# Shaping an antibody against a bacterial nucleotidyltransferase domain

A leucine on a helix of the target, a bacterial nucleotidyltransferase domain-containing protein, lay where the heavy and light chains of the starting antibody Fv met.

Target sequence: MDNIPDSVREVINNYLKSLEAHHIRIRKMVLFGSYVAGKADEWSDIDVALVSDDFEGDWFKDRNRIRRLTLATDNRLSPVPYRPESLLAPDPFFKNILETGIAI

Starting design: VH: QVQLQQSGAEVKKPGSSVKVSCKASGGNFNSFGISWVRQAPGQGLEWMGGIIPSSGTINYAQKFQGRVTITADESTSTAYMELSSLRSEDTAVYYCAQLDLRTLALEYWGKGTLVTVSS VL: SYVLTQPPSASGTPGQRVAISCSGSNSKIEKLYAHWYQQLPGAAPKLLIYSNDRRASGVPDRFSGSNSGTSASLAISRLQSEDEADYYCAAVDDLRATIVFGGGTKVTVL

A model of the two together, with the target as the first chain:
């Protein structure tokens, strides 16, 4: 029943710890993309949506703020930051992530 | 401090509609959402729906889909909830509450509007 | 749809600790992110605890919140007669983009 490799789970857990240690509290994290679709290989990105009220809502700035933590954890990580109100007003991309992804 | 002023109590006949207003003061109306929550006598809280004016997003609980209409007028900082095809079971206190977009908690509540549906 | 389950009642004597659970349904909400509301008799609900464990402004520190996975808890330590009220948990159903309340817990001070 576990469709996420243990190594990917460890990367995700380390990433969450690193984000929280740097005062980015993650309300919700959702794995999506190839690991969820069962099409992942060793080169696949680890796509994660991150929901936090510590993000300001500018995608470029929010990704840049966490870029060093992302790269220091695993260079396959591909974060997509969201603010909490996106849970009540999801864009179509996020809506699909919420419907098909694996919440961590 | 956001304050929410609701319209007064209403007595309605079955089959009619009611429209309750909720005027917000003490904040930027575009910086929060408004939710509507009802409570029938002796019962719990029931979320009906809400609006996030800055995004234009309106959501309804499935139970009320098709009978409830939520709108907002930014120029008057007022939200509205209209419930149609009223039945005696719709007798309740209807609250509006300020949705905090950071936490998604309902921070400040109106005092409620009693709607009584009787023949 | 997503359901939050609370015990219908809880009781204690003055000075005791009362805890109220809030459990999410078996579905995909792996970490409950709960808010708690107090409703005194005849009054509108009031935000008490938000984001599992943060006290709203003016709420005494004898109110605390916690979570463990799909379950959240509200604790009232040093119970006082004014704590006699109904308590509701709430969370977002992120699949439906809706807010859900628990059924409420009536706390009685004996």
């Amino acid at each position: 029943m576990d469709n996420i490799p243990d190594s990917v789970r460890e990367v995700i857990n380390n990433y969450l710890k690193s984000l929280e240690a740097h005062h980015i509290r993650i309300r919700k994290m959702v794995l999506f993309g190839s690991y969820v679709a069962g099409k992942a290989d060793e080169w696949s990105d680890i796509d994660v949506a991150l929901v936090s009220d510590d993000f300001e809502g500018d995608w470029f700035k929010d990704r840049n703020r966490i870029r060093r933590l992302t790269l220091a954890t695993d260079n396959r990580l591909s974060p997509v930051p969201y603010r909490p109100e996106s849970l009540l007003a999801p864009d179509p991309f996020f809506k699909n992530i919420l419907e098909t992804g694996i919440a961590i | 401090q956001v304050q929410l002023q609701q319209s007064g109590a209403e007595v309605k006949k079955p089959g009619s509609s009611v429209k309750v207003s909720c005027k917000a003061s003490g904040g930027n109306f575009n910086s929060f959402g408004i939710s509507w929550v009802r409570q029938a006598p002796g019962q719990g809280l029931e979320w009906m729906g809400g609006i996030i004016p800055s995004s234009g997003t309106i959501n309804y609980a499935q139970k009320f889909q098709g009978r409830v209409t939520i709108t907002a007028d930014e120029s008057t900082s007022t939200a509205y909830m209209e419930l149609s095809s009223l039945r005696s079971e719709d007798t309740a206190v209807y609250y509006c509450a300020q949705l905090d977009l950071r936490t998604l908690a309902l921070e400040y509540w109106g005092k409620g509007t009693l709607v009584t549906v009787s023949s | 749809s997503y359901v939050l389950t609370q015990p219908p009642s809880a009781s204690g004597t003055p000075g005791q600790r009362v805890a109220i659970s809030c459990s999410g349904s078996n579905s995909k909400i792996e970490k409950l992110y709960a808010h708690w509301y107090q409703q005194l008799p005849g009054a509108a609900p009031k935000l008490l605890i938000y984001s599992n464990d943060r006290r709203a402004s003016g709420v005494p520190d004898r109110f605390s919140g916690s979570n463990s996975g799909t379950s959240a808890s509200l604790a009232i330590s040093r119970l006082q007669s004014e704590d006699e009220a109904d308590y509701y948990c709430a969370a977002v159903d992120d699949l439906r983009a809706t807010i859900v309340f628990g059924g409420g817990t009536k706390v009685t001070v004996l």

That leucine was Leu88, and the site extended to the target's basic Arg25, Arg27 and Lys28. Binder residues are labelled heavy or light, and numbering is sequential along each chain. All structures and effects described here were predicted by computation, not measured.

## Variant 1

Swapping in heavy p.Leu104Gln with light p.Tyr33Glu, p.Val92His and p.Asp94Tyr gave a weaker predicted binder than the starting design, which remained the reference. Light Glu33 gained a salt bridge to target Arg27, but light Tyr94 gave up one to target Lys28. Heavy Gln104 traded broad packing for a hydrogen bond to the target Pro84 backbone, and several contacts with target Leu88 faded, suggesting that the new polar contacts repaid the losses poorly.

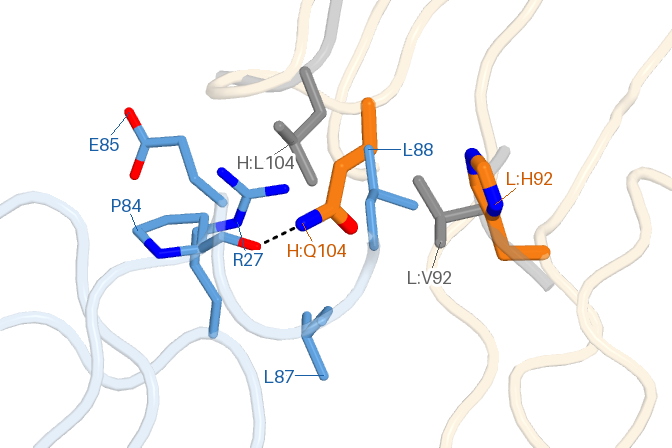
Heavy p.Leu104Gln and light p.Val92His near target Pro84 and Leu88, with old side chains gray, new ones orange and target residues blue. In every panel, a dashed line is a polar contact in that particular model; a bond that most other predictions lack is treated as absent in the text.

## Variant 2

The predicted effect of heavy p.Asn30Ser with light p.Lys31Ile, p.Ala34Pro and p.Asn52Asp was favorable, and all four entered the reference. Of the new residues, only light Asp52 in CDR-L2 touched the target steadily, forming salt bridges to Arg25 and Arg27 where asparagine had made no lasting contact. Charge complementarity may have helped, as may new packing of light Leu32 against target Lys28 and Leu87.

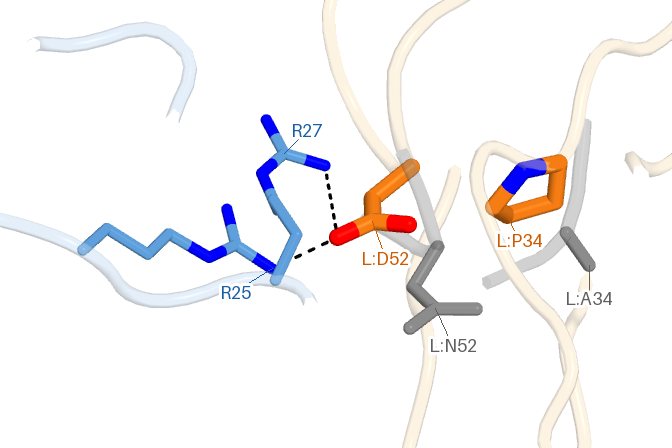
Light p.Asn52Asp and p.Ala34Pro with target Arg25 and Arg27.

## Variant 3

With heavy p.Ser55Arg, p.Asn59Leu and p.Leu104Phe and light p.Leu32Gln, modelled binding was far weaker than in the reference. No reliable pose emerged. The substitutions removed heavy Asn59, which had hydrogen-bonded to the target Leu88 backbone, and two packing leucines, so the cause could not be assigned.

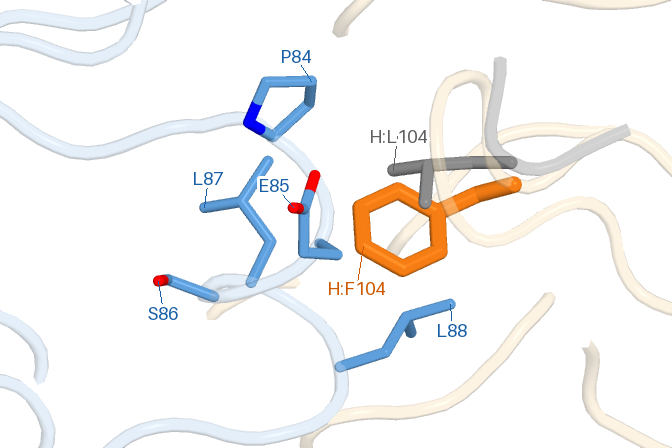
Heavy p.Leu104Phe, overlaid on the earlier pose, with target Pro84 through Leu88.

## Variant 4

Introducing heavy p.Ser55Lys and light p.Ile29Asn strengthened predicted binding, and both were carried forward. In CDR-H2, heavy Ser55 had only grazed target Ala89, whereas lysine packed against it and target Glu85. A longer, positive side chain plausibly suited this acidic neighbor, although an indirect contribution from light Asn29, which made no steady contact, remained possible.

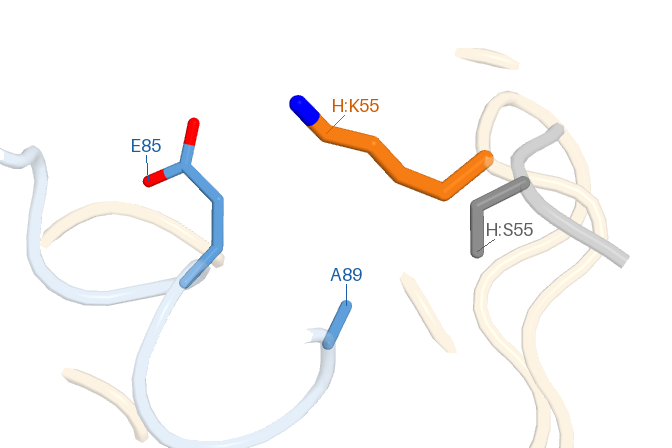
Heavy p.Ser55Lys with target Glu85 and Ala89.

## Variant 5

For light p.Asp94Glu and p.Ala97Leu, both in CDR-L3, the computed effect was unfavorable. Glutamate preserved the salt bridge to target Lys28. Alanine had rested against target Leu88 and Pro90, but leucine kept only Pro90. Losing that contact may have outweighed polar contacts gained elsewhere.

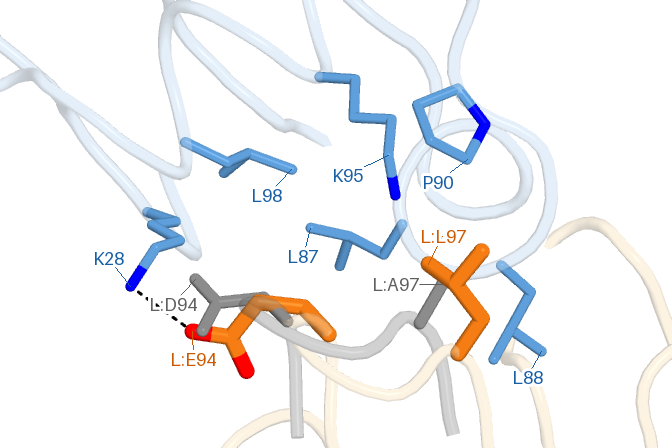
Light p.Asp94Glu and p.Ala97Leu with target Lys28, Leu88 and Pro90.

## Variant 6

In the light p.Tyr33Phe and p.Asp52Leu variant, predicted binding was about as strong as in the reference, which was retained. Light Leu52 lost the salt bridge to target Arg27, and the ring at light 33 shifted from target Pro84 and Leu87 toward Arg25 and Ile26. New backbone hydrogen bonds from CDR-H3 to target Arg27 and Arg83 may have compensated.

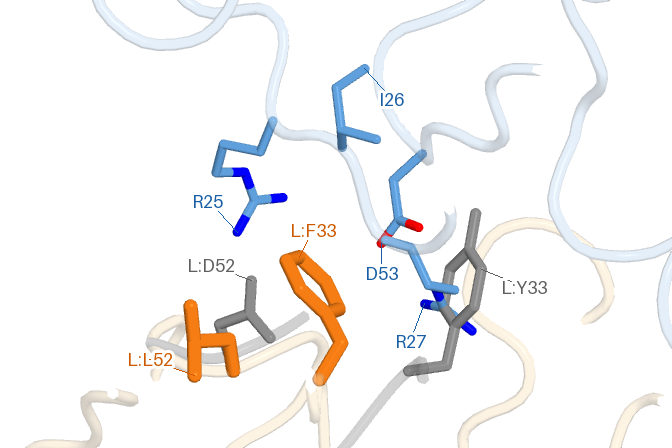
Light p.Tyr33Phe and p.Asp52Leu near target Arg25, Ile26 and Arg27, with the old binder overlaid on the new pose.

## Variant 7

Swapping in light p.Glu30Asp and p.Asp94Phe left predicted binding essentially unchanged, and neither was kept. Light 30 made no steady contact in either form. Light Phe94 gave up the salt bridge to target Lys28 but lay against that lysine and target Leu98. This packing, with a new hydrogen bond from light Asn29 to the same lysine, perhaps balanced the loss.

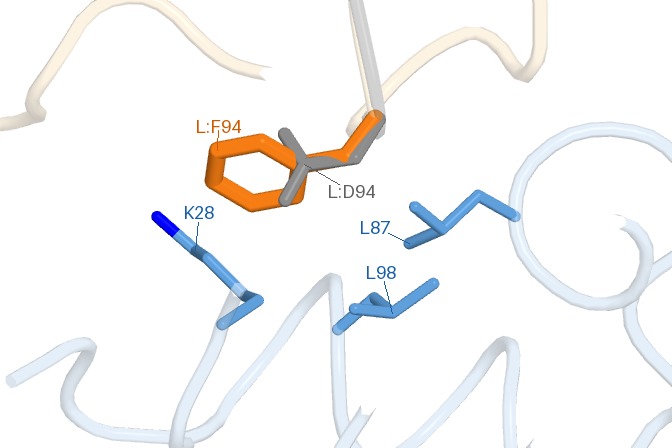
Light p.Asp94Phe with target Lys28, Leu87 and Leu98.

## Variant 8

The modelled effect of heavy p.Leu99Ile and p.Arg102Lys with light p.Leu95Ile and p.Ala97Ser was unfavorable. Heavy 102 and light 95 stayed peripheral, and light Ser97 added a hydrogen bond to the target Leu87 backbone while losing target Pro90. Heavy Ile99 only brushed target Leu88, where leucine had packed, so branching nearer the backbone may have spoiled the fit.

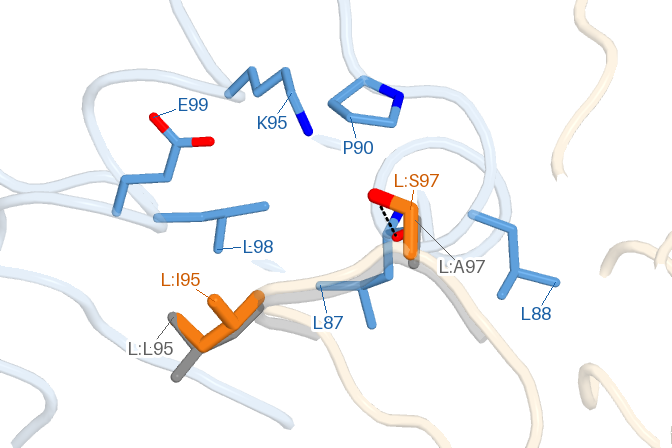
Light p.Ala97Ser and p.Leu95Ile with target Leu87, Leu88 and Leu98.

## Variant 9

With heavy p.Leu104Lys and light p.Tyr33Arg, p.Ala97Leu and p.Thr98His, predicted binding was much weaker, and the antibody could not be placed with confidence. Heavy Leu104 and light Tyr33 had both rested on target Pro84. Positive charges there, near target Arg27, were plausibly costly, though no contacts could confirm this.

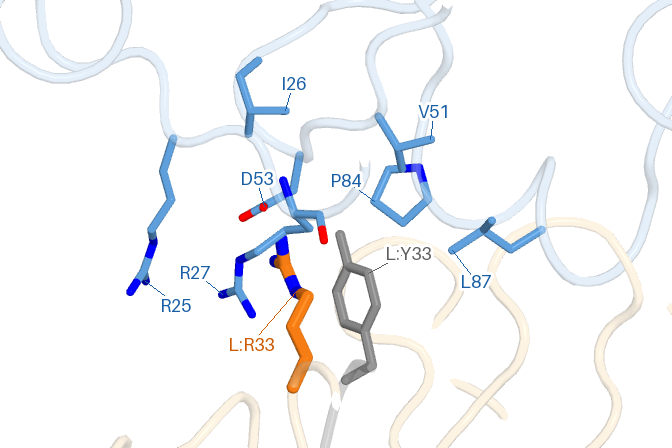
Light p.Tyr33Arg, overlaid on the earlier pose, with target Arg27, Pro84 and Leu87.

## Variant 10

Introducing heavy p.Leu99Pro and light p.Tyr33His produced a far weaker predicted binder with no dependable pose. Proline may have distorted CDR-H3 where leucine had met target Leu88. Histidine also offered a smaller, more polar ring than the tyrosine that had covered target Arg27, Pro84 and Leu87.

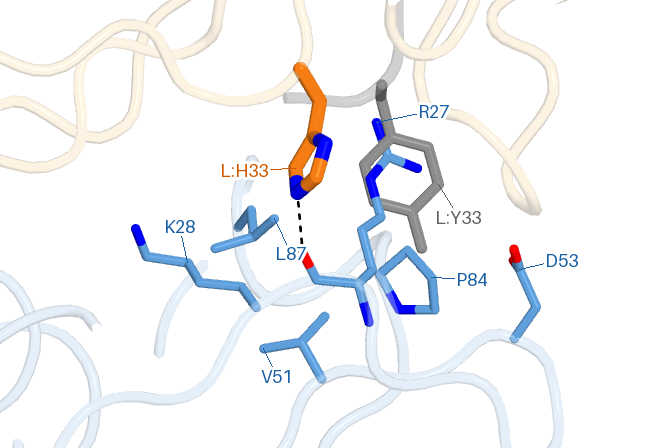
Light p.Tyr33His with target Arg27, Pro84 and Leu87.

## Variant 11

For heavy p.Leu104Phe and light p.Leu32Ile, the computed effect was strongly unfavorable. Phenylalanine reached beyond target Pro84 to Glu85 and Leu88, but heavy Leu99 lost its hold on target Leu88, and light Ile32 no longer met target Leu87. The larger ring may have gained its contacts by displacing its neighbors.

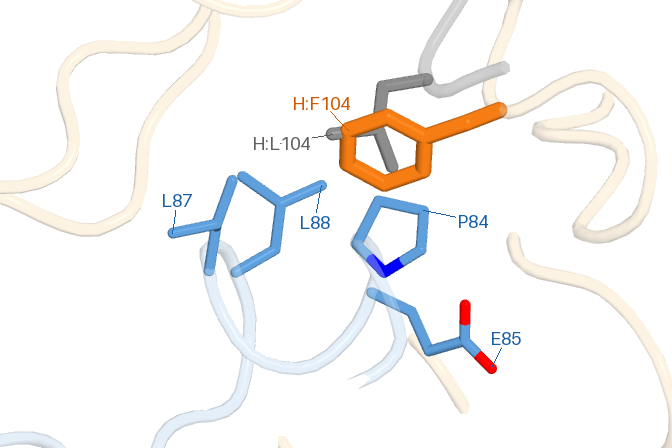
Heavy p.Leu104Phe with target Pro84, Glu85 and Leu88.

## Variant 12

In the heavy p.Asn59Ile and p.Leu99Ile variant, modelled binding was far weaker than in the reference. Both positions had engaged target Leu88. Heavy Ile59 still packed there, but its side chain could not hydrogen-bond to the backbone, and heavy Ile99 lost steady contact. Hydrophobicity alone was apparently insufficient.

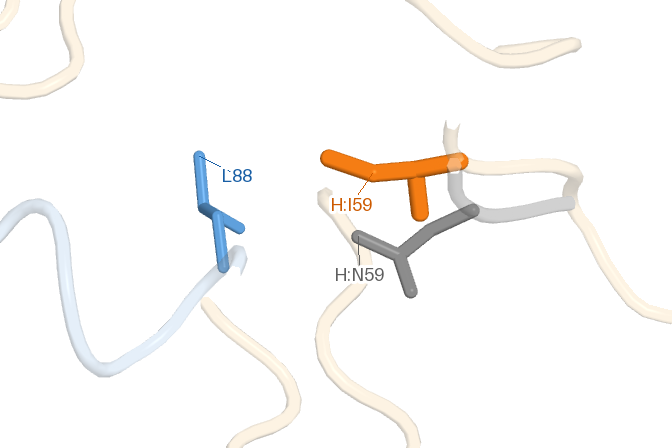
Heavy p.Asn59Ile with target Leu88.

## Variant 13

Swapping in heavy p.Arg102Glu and light p.Asp52Asn weakened predicted binding. Heavy Arg102 had merely skirted target Asp53, and glutamate now put a like charge beside it. Light Asn52 lost the salt bridge to target Arg27. Since that loss had been tolerated in variant 6, albeit with new contacts, repulsion probably contributed.

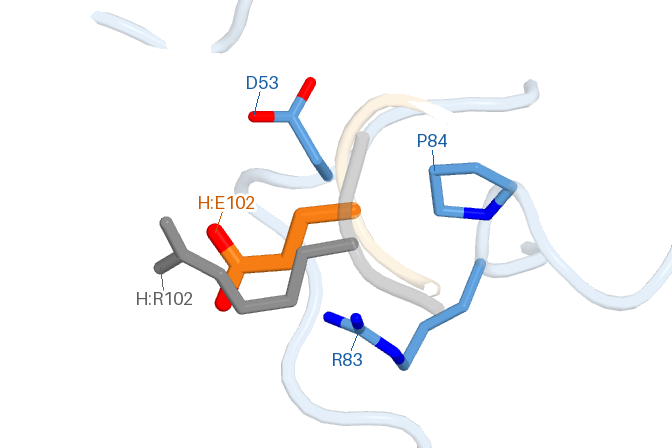
Heavy p.Arg102Glu with target Asp53, Arg83 and Pro84.

## Variant 14

The predicted effect of heavy p.Ala105Gly and light p.Ser51Thr was favorable, and this variant became the reference. Direct contacts did not explain it: heavy 105 had no steady partner, and light Thr51 lost serine's hydrogen bond to target Arg27. However, light Tyr33 gained packing and a hydrogen bond with target Asp53, suggesting that the loops had settled differently.

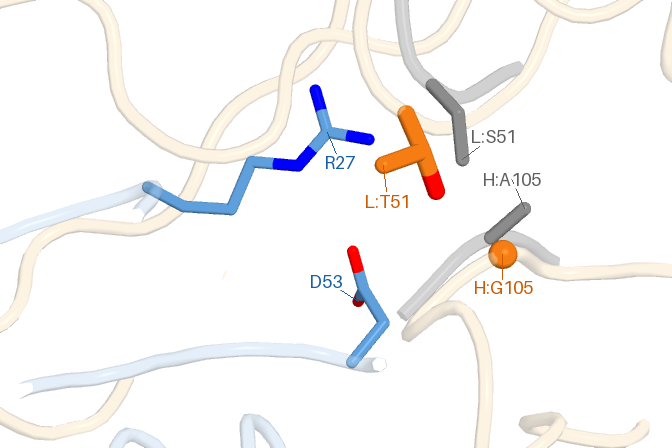
Light p.Ser51Thr and heavy p.Ala105Gly with target Arg27 and Asp53.

## Variant 15

With light p.Tyr33Ser and p.Ile99Leu, computed binding was much weaker than in the reference. Light 99 still met target Leu88. Tyrosine had spanned target Arg27, Asp53, Pro84 and Leu87, whereas serine reached only Arg27, which also lost its salt bridge to light Asp52. Removal of the ring was the likelier cause.

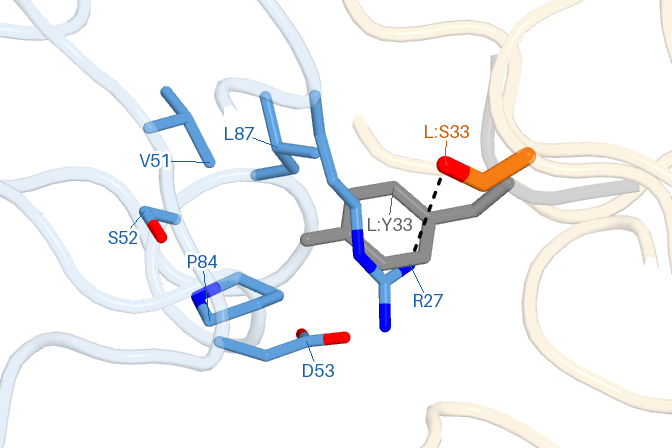
Light p.Tyr33Ser with target Arg27, Asp53, Pro84 and Leu87.

## Variant 16

Introducing heavy p.Arg102Thr and p.Leu104Tyr with light p.Asp52Tyr and p.Thr98Phe gave a far weaker predicted binder. Its pose was too uncertain to interpret. The added rings may have crowded the interface, particularly where heavy Leu104 had fitted against target Pro84 and Glu85.

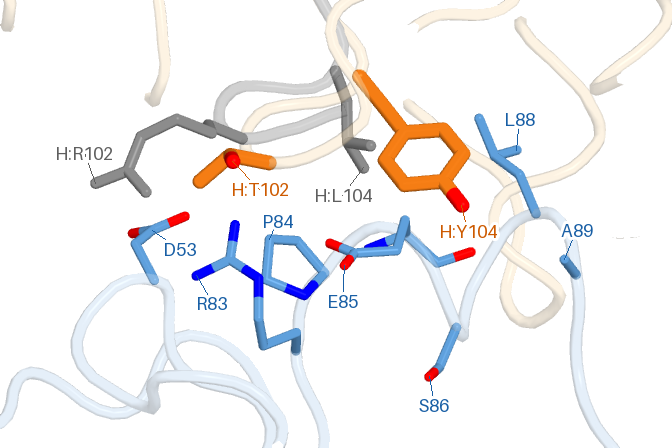
Heavy p.Leu104Tyr and p.Arg102Thr, overlaid on the earlier pose, with target Asp53, Pro84 and Glu85.

## Variant 17

For heavy p.Ile52Arg and light p.Tyr33Phe, the modelled effect was strongly unfavorable. Phenylalanine kept most of tyrosine's packing but lacked the hydroxyl to bond with target Asp53. Arginine scarcely reached target Glu85, while heavy Lys55 and Leu99 lost target Ala89 and Leu88, respectively. Phenylalanine had been tolerated in variant 6, whose reference lacked that hydrogen bond, so either substitution could have been responsible.

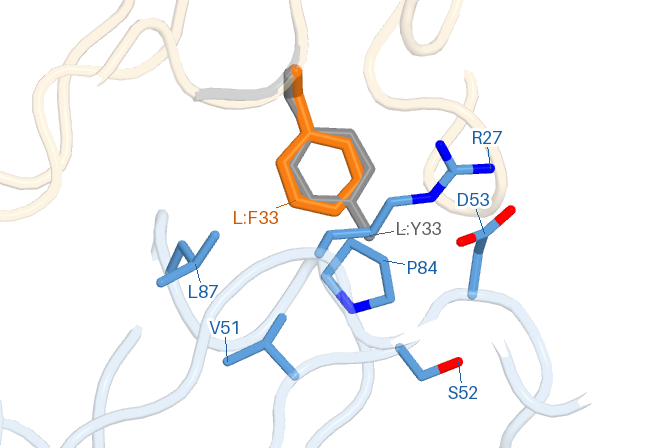
Light p.Tyr33Phe with target Arg27, Asp53, Pro84 and Leu87.

## Variant 18

With heavy p.Leu99Asp and p.Leu101Ile and light p.Tyr33Lys and p.Asp52Arg, predicted binding was far weaker, and no credible pose was found. In the reference geometry, an acid would have faced hydrophobic target Leu88 and two bases would have approached target Arg27, both probable mismatches.

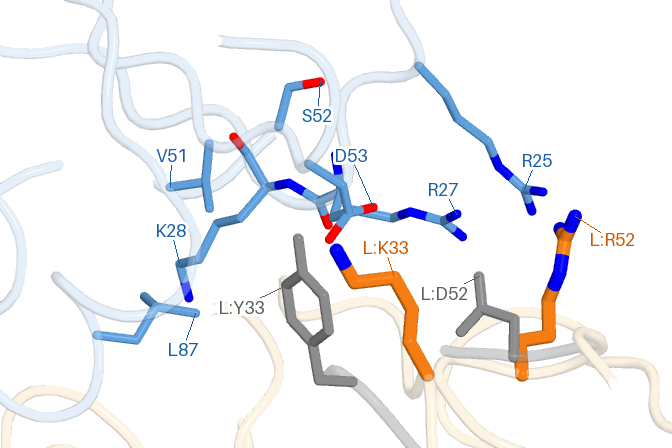
Light p.Tyr33Lys and p.Asp52Arg, overlaid on the earlier pose, with target Arg25, Arg27 and Asp53.

## The resulting design

Variant 14 was the best overall, with far better predicted binding than the start and a confidently modelled interface. It carried heavy p.Asn30Ser, p.Ser55Lys and p.Ala105Gly, and light p.Ile29Asn, p.Lys31Ile, p.Ala34Pro, p.Ser51Thr and p.Asn52Asp.

Final sequence: VH: QVQLQQSGAEVKKPGSSVKVSCKASGGNFSSFGISWVRQAPGQGLEWMGGIIPSKGTINYAQKFQGRVTITADESTSTAYMELSSLRSEDTAVYYCAQLDLRTLGLEYWGKGTLVTVSS VL: SYVLTQPPSASGTPGQRVAISCSGSNSKNEILYPHWYQQLPGAAPKLLIYTDDRRASGVPDRFSGSNSGTSASLAISRLQSEDEADYYCAAVDDLRATIVFGGGTKVTVL

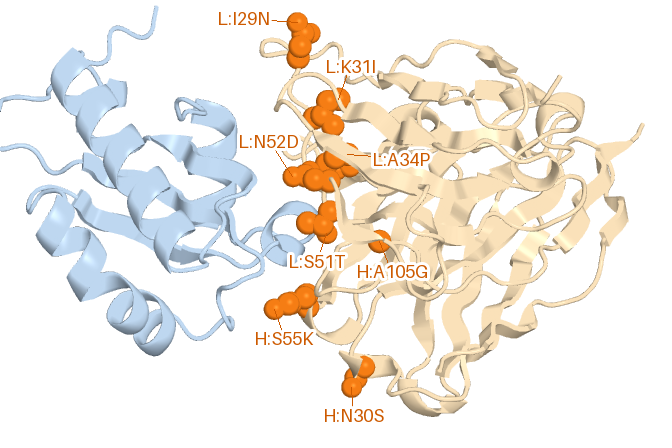
The final complex, with the target pale blue, the binder pale orange and side chains that differ from the start as orange spheres.

## What the target wants

Because substitutions always came in groups, preferences at single positions were inferred. The predictions favored enclosing target Leu88 with compact nonpolar side chains (heavy Leu99 and light Val92, Ala97 and Ile99) while heavy Asn59 hydrogen-bonded to its backbone. They also favored leucine at heavy 104 against target Pro84, leucine at light 32 against target Leu87, and tyrosine at light 33, with a ring for broad packing and a hydroxyl for target Asp53.

Around this core, they favored complementary charges: heavy Lys55 near target Glu85, light Asp52 facing target Arg25 and Arg27, and light Asp94 beside target Lys28, although either acid could be replaced when other contacts formed. They argued against aromatic or polar residues at heavy 104, replacing heavy Leu99 or Asn59 even with isoleucine, small or charged residues at light 33, and adding like charges beside target Asp53 or Arg27.